The target was the glycine cleavage system H protein of a fungus (Fungi incertae sedis), the lipoyl-bearing carrier of that enzyme system. The site was a patch of strands and adjoining loops with a mix of hydrophobic and charged side chains.

Target sequence: MSLSAFSARLFPTMRSQAVARFAAPATTSSFARYYATKKFTKEHEWVEIENGVATVGITDHAQEALGEIVYVEASQLKDIELGDTIGSVESVKAASDIYAPLSGKVIEVNSTLADEPQLVNSSPEADGWLCKIQLSNEDEVKDLLSKETYEKFLEEGH

The starting design was a 92-residue minibinder: PPPPYAYEIDFDDPRFRELLKATTLARHGYKKLKKLISLEEAYNKLRRELKKDFNLSKSHIERIIDWLKYYEEKGEEPTYEDSEYLAAELAQ

Computed backbone of the complex, before any changes:
Amino acid sequence: MSLSAFSARLFPTMRSQAVARFAAPATTSSFARYYATKKFTKEHEWVEIENGVATVGITDHAQEALGEIVYVEASQLKDIELGDTIGSVESVKAASDIYAPLSGKVIEVNSTLADEPQLVNSSPEADGWLCKIQLSNEDEVKDLLSKETYEKFLEEGH
Amino acid sequence: PPPPYAYEIDFDDPRFRELLKATTLARHGYKKLKKLISLEEAYNKLRRELKKDFNLSKSHIERIIDWLKYYEEKGEEPTYEDSEYLAAELAQ
């Protein structure tokens, strides 16, 4: 079966969505279509990517395991490669290095964490973000875990 | 000087937790201050901050300062685990 015949059989009714031409060019619709989906590492980092910039933090699982966070070592604003240590988190019972989930340049750190490290406990996957990386190799994103895969990884005792 | 051995640590003990916050902040504060001011000014500033911000005795404050001096003399940096051991000693 040729691709053209296959397309005609499967998508003719989908072609009626040509009415999408009426979607207001209001960029709000395009923002809604770019909902950032978190990706994860086995080292319990999360990543949220928008416009080639990855926001990085630790997962809710990681902050629960660490306990009360007392200090966050912020990344330096520099070029980094996947797997480099880019910071650390110290709690009342443990310390954990933070590893670069993607290659690029650290362009921003969350300055609030210097005064309020407990924000990592109260809002680990939102306001408690650690740094932002301008990506240099977007192909690396394909190796990150989906939320479903990460949750299965956690269920296996990780 | 570092504590000679590991103490049994109750991580849920509020006294230990406050002492660990103090030794952790002293460790990081000293590292920053010694780049900006003289070592003696750094120790004096830390004494004032430890007294003001933590409910520590003078002997505990001086123990923390002596601990930092030990690492400074060796040209080494204390680690997170070193902070834990000192907090455990002070919590005794």
């Amino acid at each position: 079966m040729s691709l053209s015949a296959f397309s005609a059989r499967l998508f003719p009714t989908m072609r009626s969505q040509a009415v999408a031409r009426f979607a207001a060019p209001a960029t709000t619709s395009s923002f809604a279509r770019y909902y950032a989906t978190k990706k994860f590492t086995k080292e319990h980092e999360w990543v949220e990517i928008e416009n080639g910039v990855a926001t990085v933090g630790i997962t809710d699982h990681a902050q629960e395991a660490l306990g009360e966070i007392v200090y966050v070592e912020a990344s330096q604003l520099k070029d980094i490669e996947l797997g480099d240590t880019i910071g650390s988190v110290e709690s009342v019972k443990a310390a954990s290095d933070i590893y670069a989930p993607l290659s690029g340049k650290v362009i921003e750190v969350n300055s609030t964490l210097a005064d309020e490290p407990q924000l990592v406990n109260s809002s680990p996957e939102a306001d408690g973000w650690l740094c932002k990386i301008q990506l240099s190799n977007e192909d690396e994103v394909k190796d990150l875990l989906s939320k479903e895969t990460y949750e299965k990884f956690l269920e296996e005792g990780h | 000087p570092p504590p000679p051995y590991a103490y049994e640590i109750d991580f849920d003990d509020p006294r230990f937790r406050e002492l660990l916050k103090a030794t952790t902040l002293a460790r990081h504060g000293y590292k920053k201050l010694k780049k900006l001011i003289s070592l003696e000014e750094a120790y004096n500033k830390l004494r004032r901050e430890l007294k003001k911000d933590f409910n520590l005795s003078k002997s505990h404050i001086e123990r923390i300062i002596d601990w930092l001096k030990y690492y400074e003399e060796k040209g080494e940096e204390p680690t997170y685990e070193d902070s834990e051991y000192l907090a455990a000693e002070l919590a005794q």

All structures and binding outcomes here were computed from models, not measured. On the target, the site spanned E68, V70, Y71, E73 and the stretch from E90 to A95. The binder faced it with helix 1, a loop residue and part of helix 4. Each step was compared with the parent, meaning the best design up to that point.

Step 1 was R17→W in binder helix 1, where the arginine formed a salt bridge with target E68 and leaned on V92. In silico, this mutation should lower affinity sharply. The variant could not be placed reliably on the target. Lost charge or added bulk could have been responsible, and this step alone did not separate them.

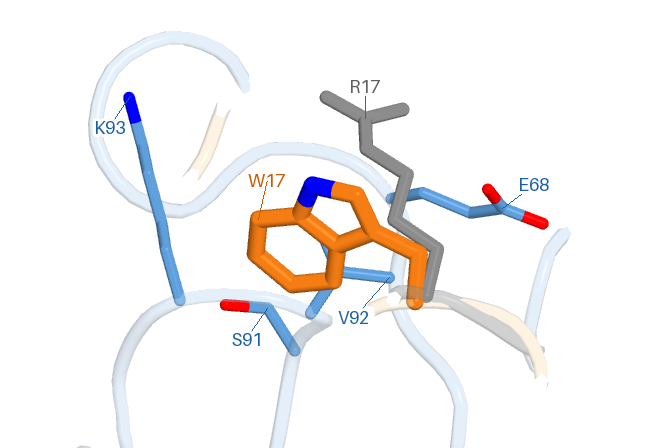
R17→W laid onto the parent's pose near target E68, S91, V92 and K93, with the old side chain gray, the new one orange and target residues blue. These views use one predicted model apiece and draw its polar contacts as dashes; the text follows the consensus of the predictions, so the two can differ.

Step 2, Y80→F, was in binder helix 4. The tyrosine lay against target E90, K93, A94 and A95 and hydrogen-bonded to the backbone of S91, K93 and A94. The predicted effect was that binding got neither stronger nor weaker, and the parent stayed. In a shifted pose, phenylalanine kept the packing without the hydrogen bonds, suggesting that the ring mattered more than the hydroxyl.

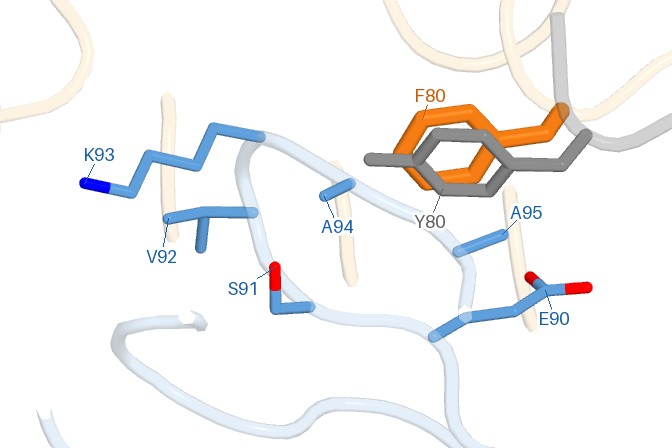
Y80→F beside target residues E90 through A95.

Step 3, R27→M, replaced a helix 1 arginine that paired with target E90. This variant was expected to bind far less avidly than the parent. No dependable binding mode emerged. Methionine is long and flexible but neutral, so the missing positive charge was a plausible cause.

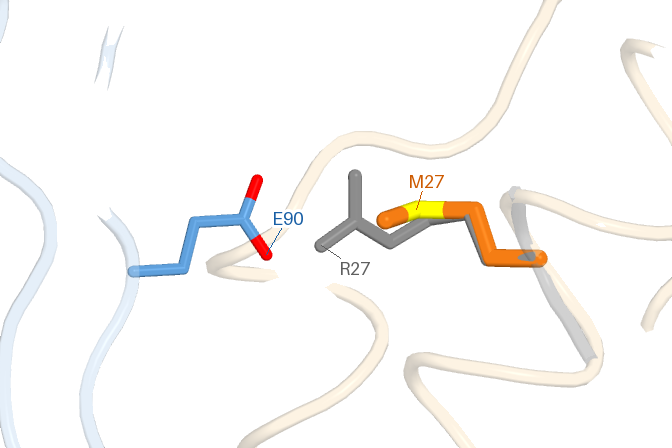
R27→M superimposed on the parent's pose, with target E90.

Step 4, Y80→I, put a β-branched side chain in place of the ring lying along target E90 and K93 to A95. Following this mutation, the target was predicted to be bound much worse than by the parent. The placement was too uncertain to read contacts from, but isoleucine probably could not supply the broad, flat face shared by tyrosine and phenylalanine.

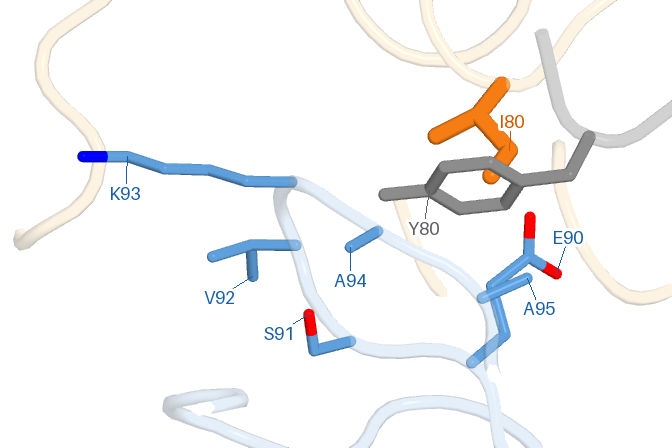
Y80→I with the target's E90 to A95 stretch.

Step 5 was R27→H, again at the binder's salt bridge to target E90. In this variant, modelled recognition of the target was far poorer than in the parent, with no convincing docked arrangement. Histidine is shorter than arginine and mostly uncharged at neutral pH. Together with methionine, it pointed to a need for a positive charge that could reach E90.

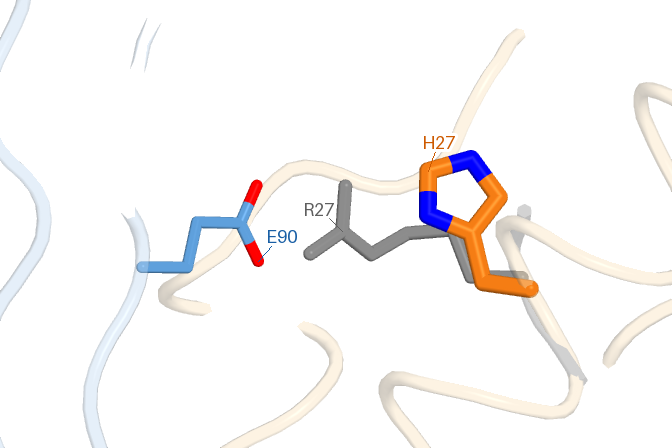
R27→H next to target E90.

Step 6, H28→F, changed the neighbouring binder residue, which rested on target Y71 and hydrogen-bonded to E90. With this mutation present, computed binding appeared greatly diminished. The model gave no trustworthy geometry. Phenylalanine cannot offer that hydrogen bond, and its larger, nonpolar ring may have fitted badly beside the carboxylate.

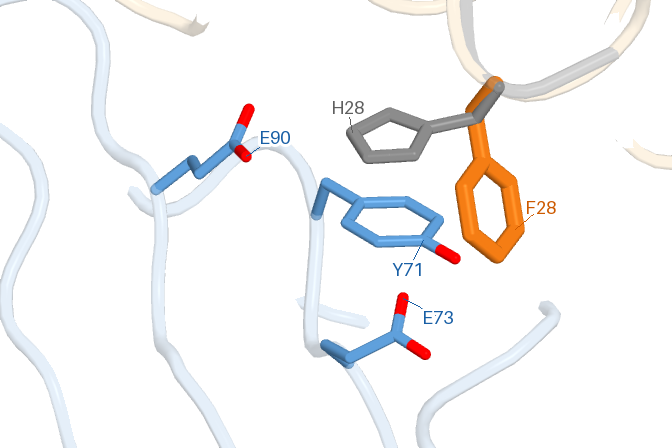
H28→F overlaid on the parent's pose, with target Y71, E73 and E90.

Step 7 was Y80→V, at the tyrosine that met both side chains and backbone in the target's E90 to A95 stretch. In silico, affinity fell steeply, and the binder found no well-defined position. Valine was presumably too short to cover the surface under the ring.

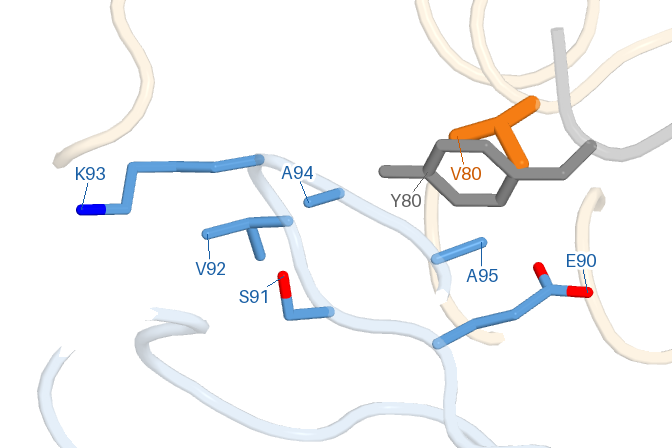
Y80→V alongside target E90 through A95.

Step 8, Y80→L, exchanged the same ring and its bonds to the target backbone for a longer aliphatic group than valine's. The predicted effect was much weaker binding. No reliable contacts could be assigned, but the result suggested that hydrophobicity alone was not enough here.

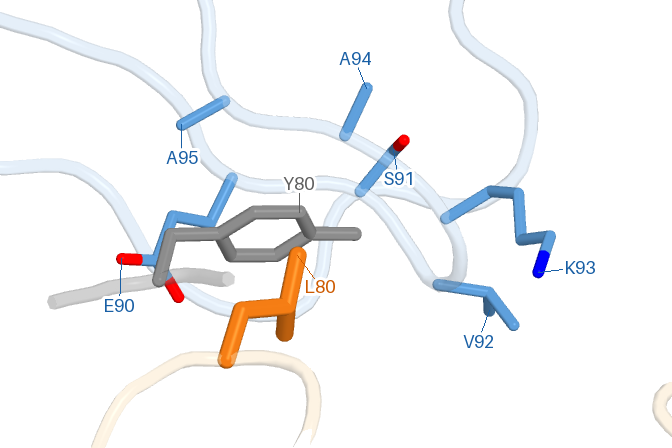
Y80→L and target residues E90 to A95.

Step 9, Y80→T, set a small hydroxyl-bearing residue where tyrosine had bonded to the backbone of target S91, K93 and A94. The variant was expected to bind much less avidly than the parent, and its orientation remained unresolved. Threonine's hydroxyl sits close to the main chain, so it probably replaced neither the reach nor the packing of tyrosine.

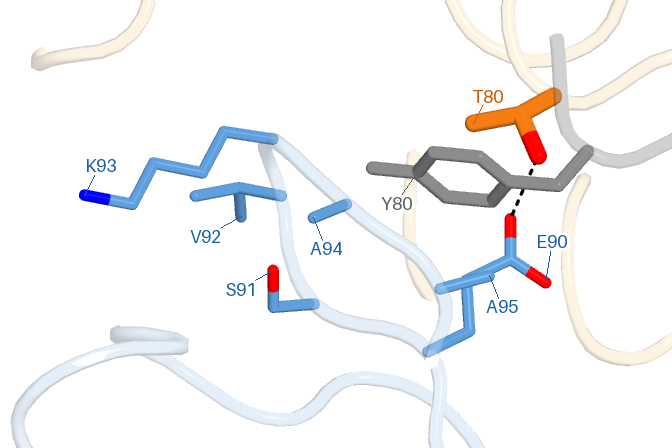
Y80→T facing target E90 through A95.

Step 10 was F11→Y, in a binder loop where phenylalanine touched target K93. Following this mutation, the target was expected to be bound better than by the parent, and Y11 was carried forward. The new ring still lay against K93, while binder L25 gained contact with target V70 and binder H28 packed against E90. The hydroxyl had no evident hydrogen-bond partner on the target, so the benefit may have come indirectly, through snugger seating of helix 1.

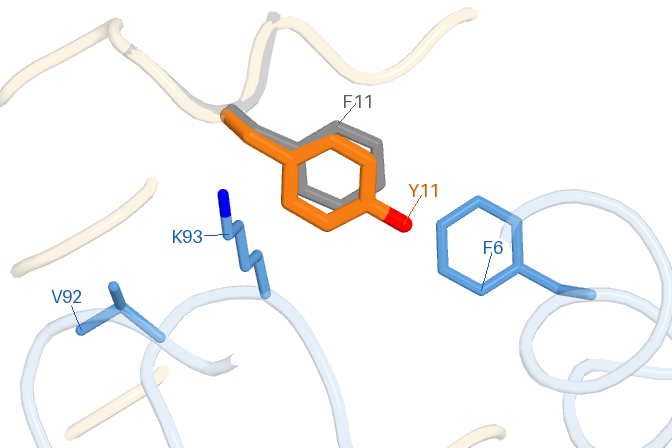
F11→Y with the old binder laid onto the new pose, near target F6, V92 and K93.

Step 11, T24→I, altered a helix 1 threonine that sat against target V70. Predicted recognition of the target was greatly improved over the parent, and this variant took its place. I24 also met V70, and the pose moved. Isoleucine keeps threonine's β-branching but is larger and wholly nonpolar, which probably suited the valine and avoided burying a hydroxyl.

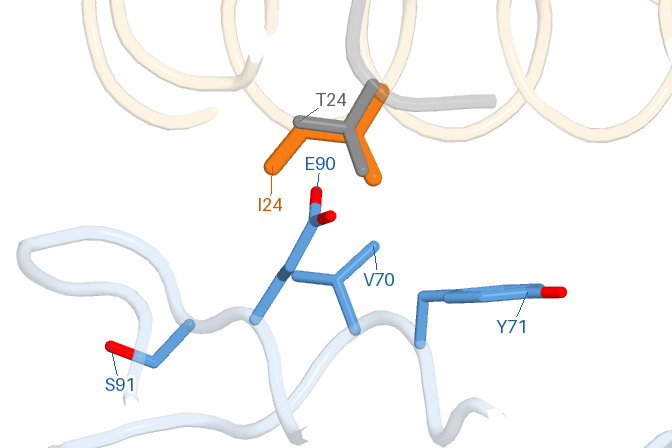
T24→I among target V70, Y71, E90 and S91.

Step 12 was D53→N in binder helix 2, at an aspartate with no persistent target contact. In its presence, modelled binding appeared unaffected, so it was not kept. The asparagine did not engage the target either, which likely explained why removing the charge mattered so little.

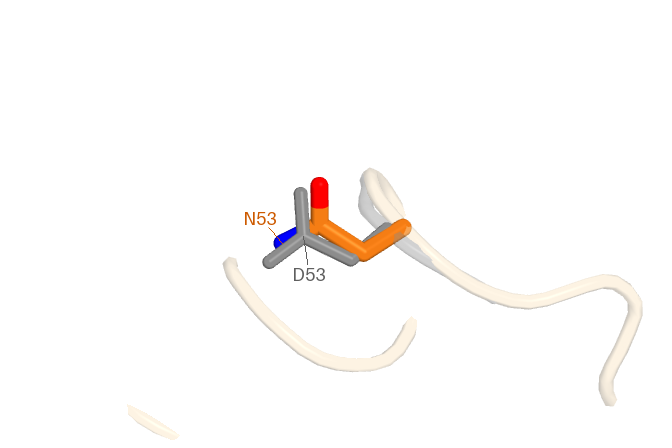
D53→N, with no target residue near enough to be drawn.

Step 13, L20→I, swapped the helix 1 leucine touching target V92 for its isomer. In silico, this raised affinity, and I20 joined Y11 and I24 in the parent. The isoleucine stayed on V92 while the pose adjusted, and binder R17 recovered its salt bridge to target E68, which had lapsed in the preceding parent. Branching nearer the backbone may have let the helix fit better against V92.

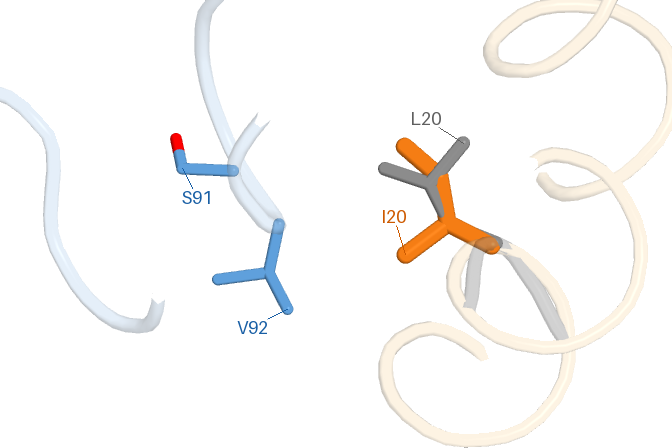
L20→I beside target S91 and V92.

Step 14 was R17→K, at the arginine bridging to target E68 and resting on V92. The expected effect was essentially unchanged binding, and arginine was retained. In a shifted pose, lysine only grazed V92 and made no salt bridge. That bridge therefore seemed dispensable in this parent, hinting that tryptophan's earlier trouble lay in its bulk or in the loss of positive charge generally.

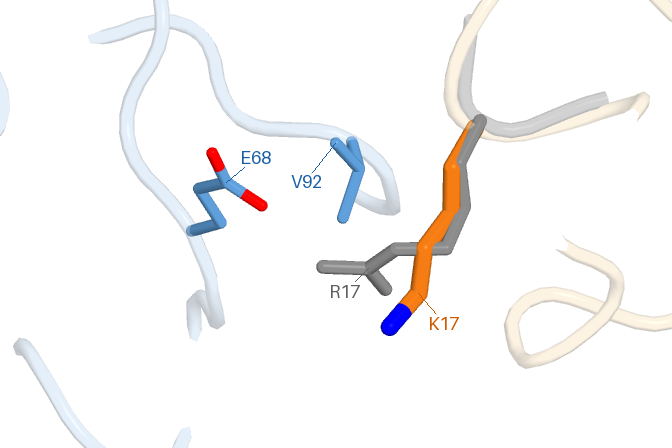
R17→K with target E68 and V92.

Step 15 applied Y80→I to the current parent, whose tyrosine covered target E90, A94 and A95 and bonded to the backbone of S91, K93 and A94. The variant was predicted to bind far less avidly than the parent. This time the contacts were readable: the binder moved, and I80 reached only E90. Binder R17 also left target V92 and packed against E68. Losing the ring apparently unsettled more than its own corner of the interface.

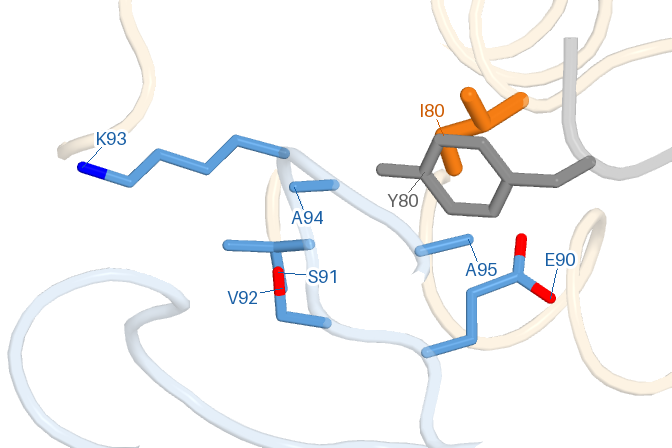
Y80→I shown against target E90 through A95.

Step 16, H28→M, replaced the histidine that touched target Y71 and E90 and hydrogen-bonded to the latter. Following this mutation, the target was predicted to be bound worse than by the parent. Methionine kept the Y71 contact but lost E90 entirely. As with phenylalanine, a nonpolar side chain seemed unable to do the polar half of histidine's job.

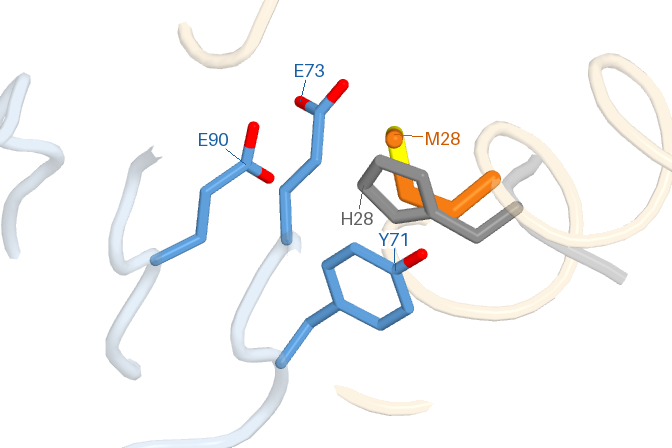
H28→M near target Y71, E73 and E90.

Step 17 was I20→N, putting an amide where the binder's isoleucine met target V92. Computed recognition of the target was much poorer than in the parent. The pose changed, and asparagine hydrogen-bonded to the V92 backbone instead of packing against the residue. That bond probably did not repay the lost hydrophobic contact and the cost of stripping water from the amide.

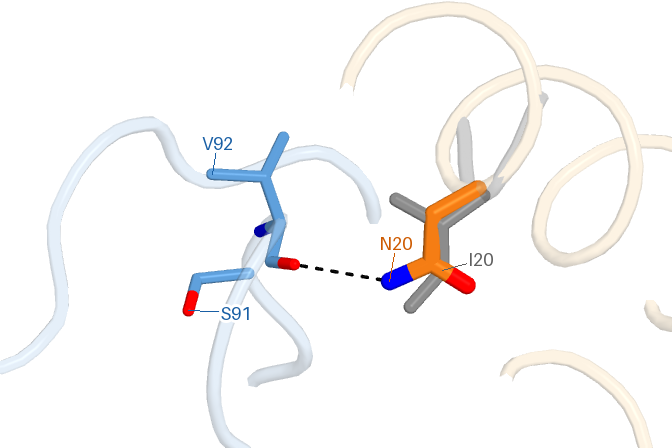
I20→N with the old binder laid onto the new pose, beside target S91 and V92.

Step 18 tried Y80→L in the current parent, at the tyrosine lying over target E90, A94 and A95 and bonding to the nearby backbone. With leucine present, predicted binding appeared severely diminished. L80 touched E90, K93 and A94 in an altered pose but missed A95 and made no hydrogen bonds. Binder R17 and H28 also lost their packing against target V92 and E90, respectively. Leucine could reach the site, but apparently lacked the shape to hold the binder as a ring did.

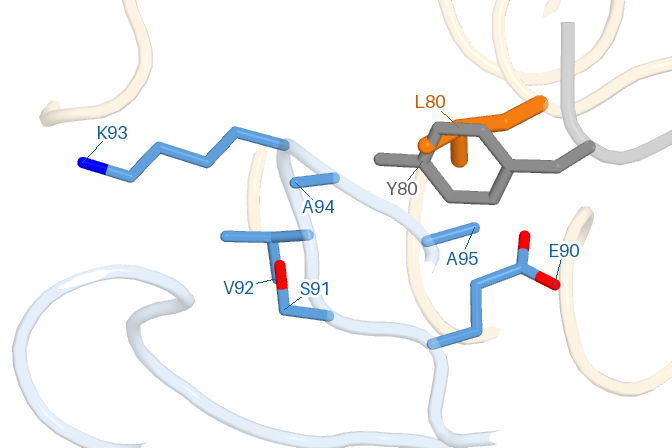
Y80→L next to the target segment from E90 to A95.

The best design overall was F11→Y/L20→I/T24→I, which had a confidently modelled interface and was predicted to bind far better than the start.

Its sequence was: PPPPYAYEIDYDDPRFRELIKATILARHGYKKLKKLISLEEAYNKLRRELKKDFNLSKSHIERIIDWLKYYEEKGEEPTYEDSEYLAAELAQ

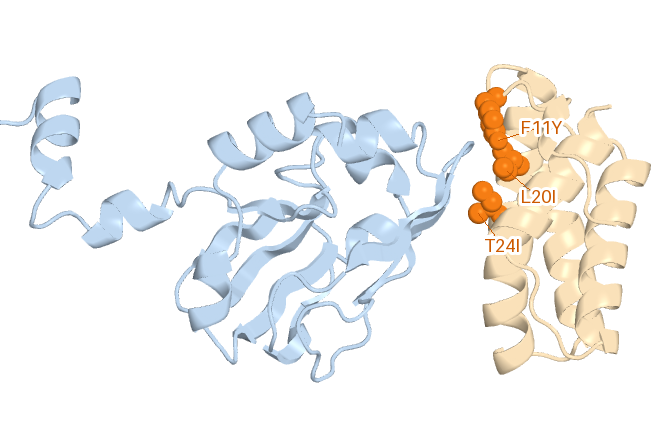
The whole final complex, with the target pale blue, the binder pale orange and the side chains that differ from the start as orange spheres.

For this target, the predictions favored a hydrophobic face on binder helix 1 with polar residues around it. Isoleucine was preferred at position 20, against target V92, and at 24, against V70 and E90, with binder L25 also covering V70. The polar residues seen at 20 and 24 fared much worse. Target E90 was best served by the charge of binder R27 and the hydrogen bond of H28, which also lay on target Y71. Binder R17 and K21 paired with target E68, although lysine did about as well at 17, and positions 21 and 25 were never varied.

Outside that helix, the predictions favored tyrosine over phenylalanine at binder position 11, against target K93, and an aromatic ring at 80, where either served. The things to avoid in the binder were aliphatic or small residues at 80, loss of the positive charge at 27, nonpolar replacements at 28, tryptophan at 17, and polar side chains facing the target's V70 and V92.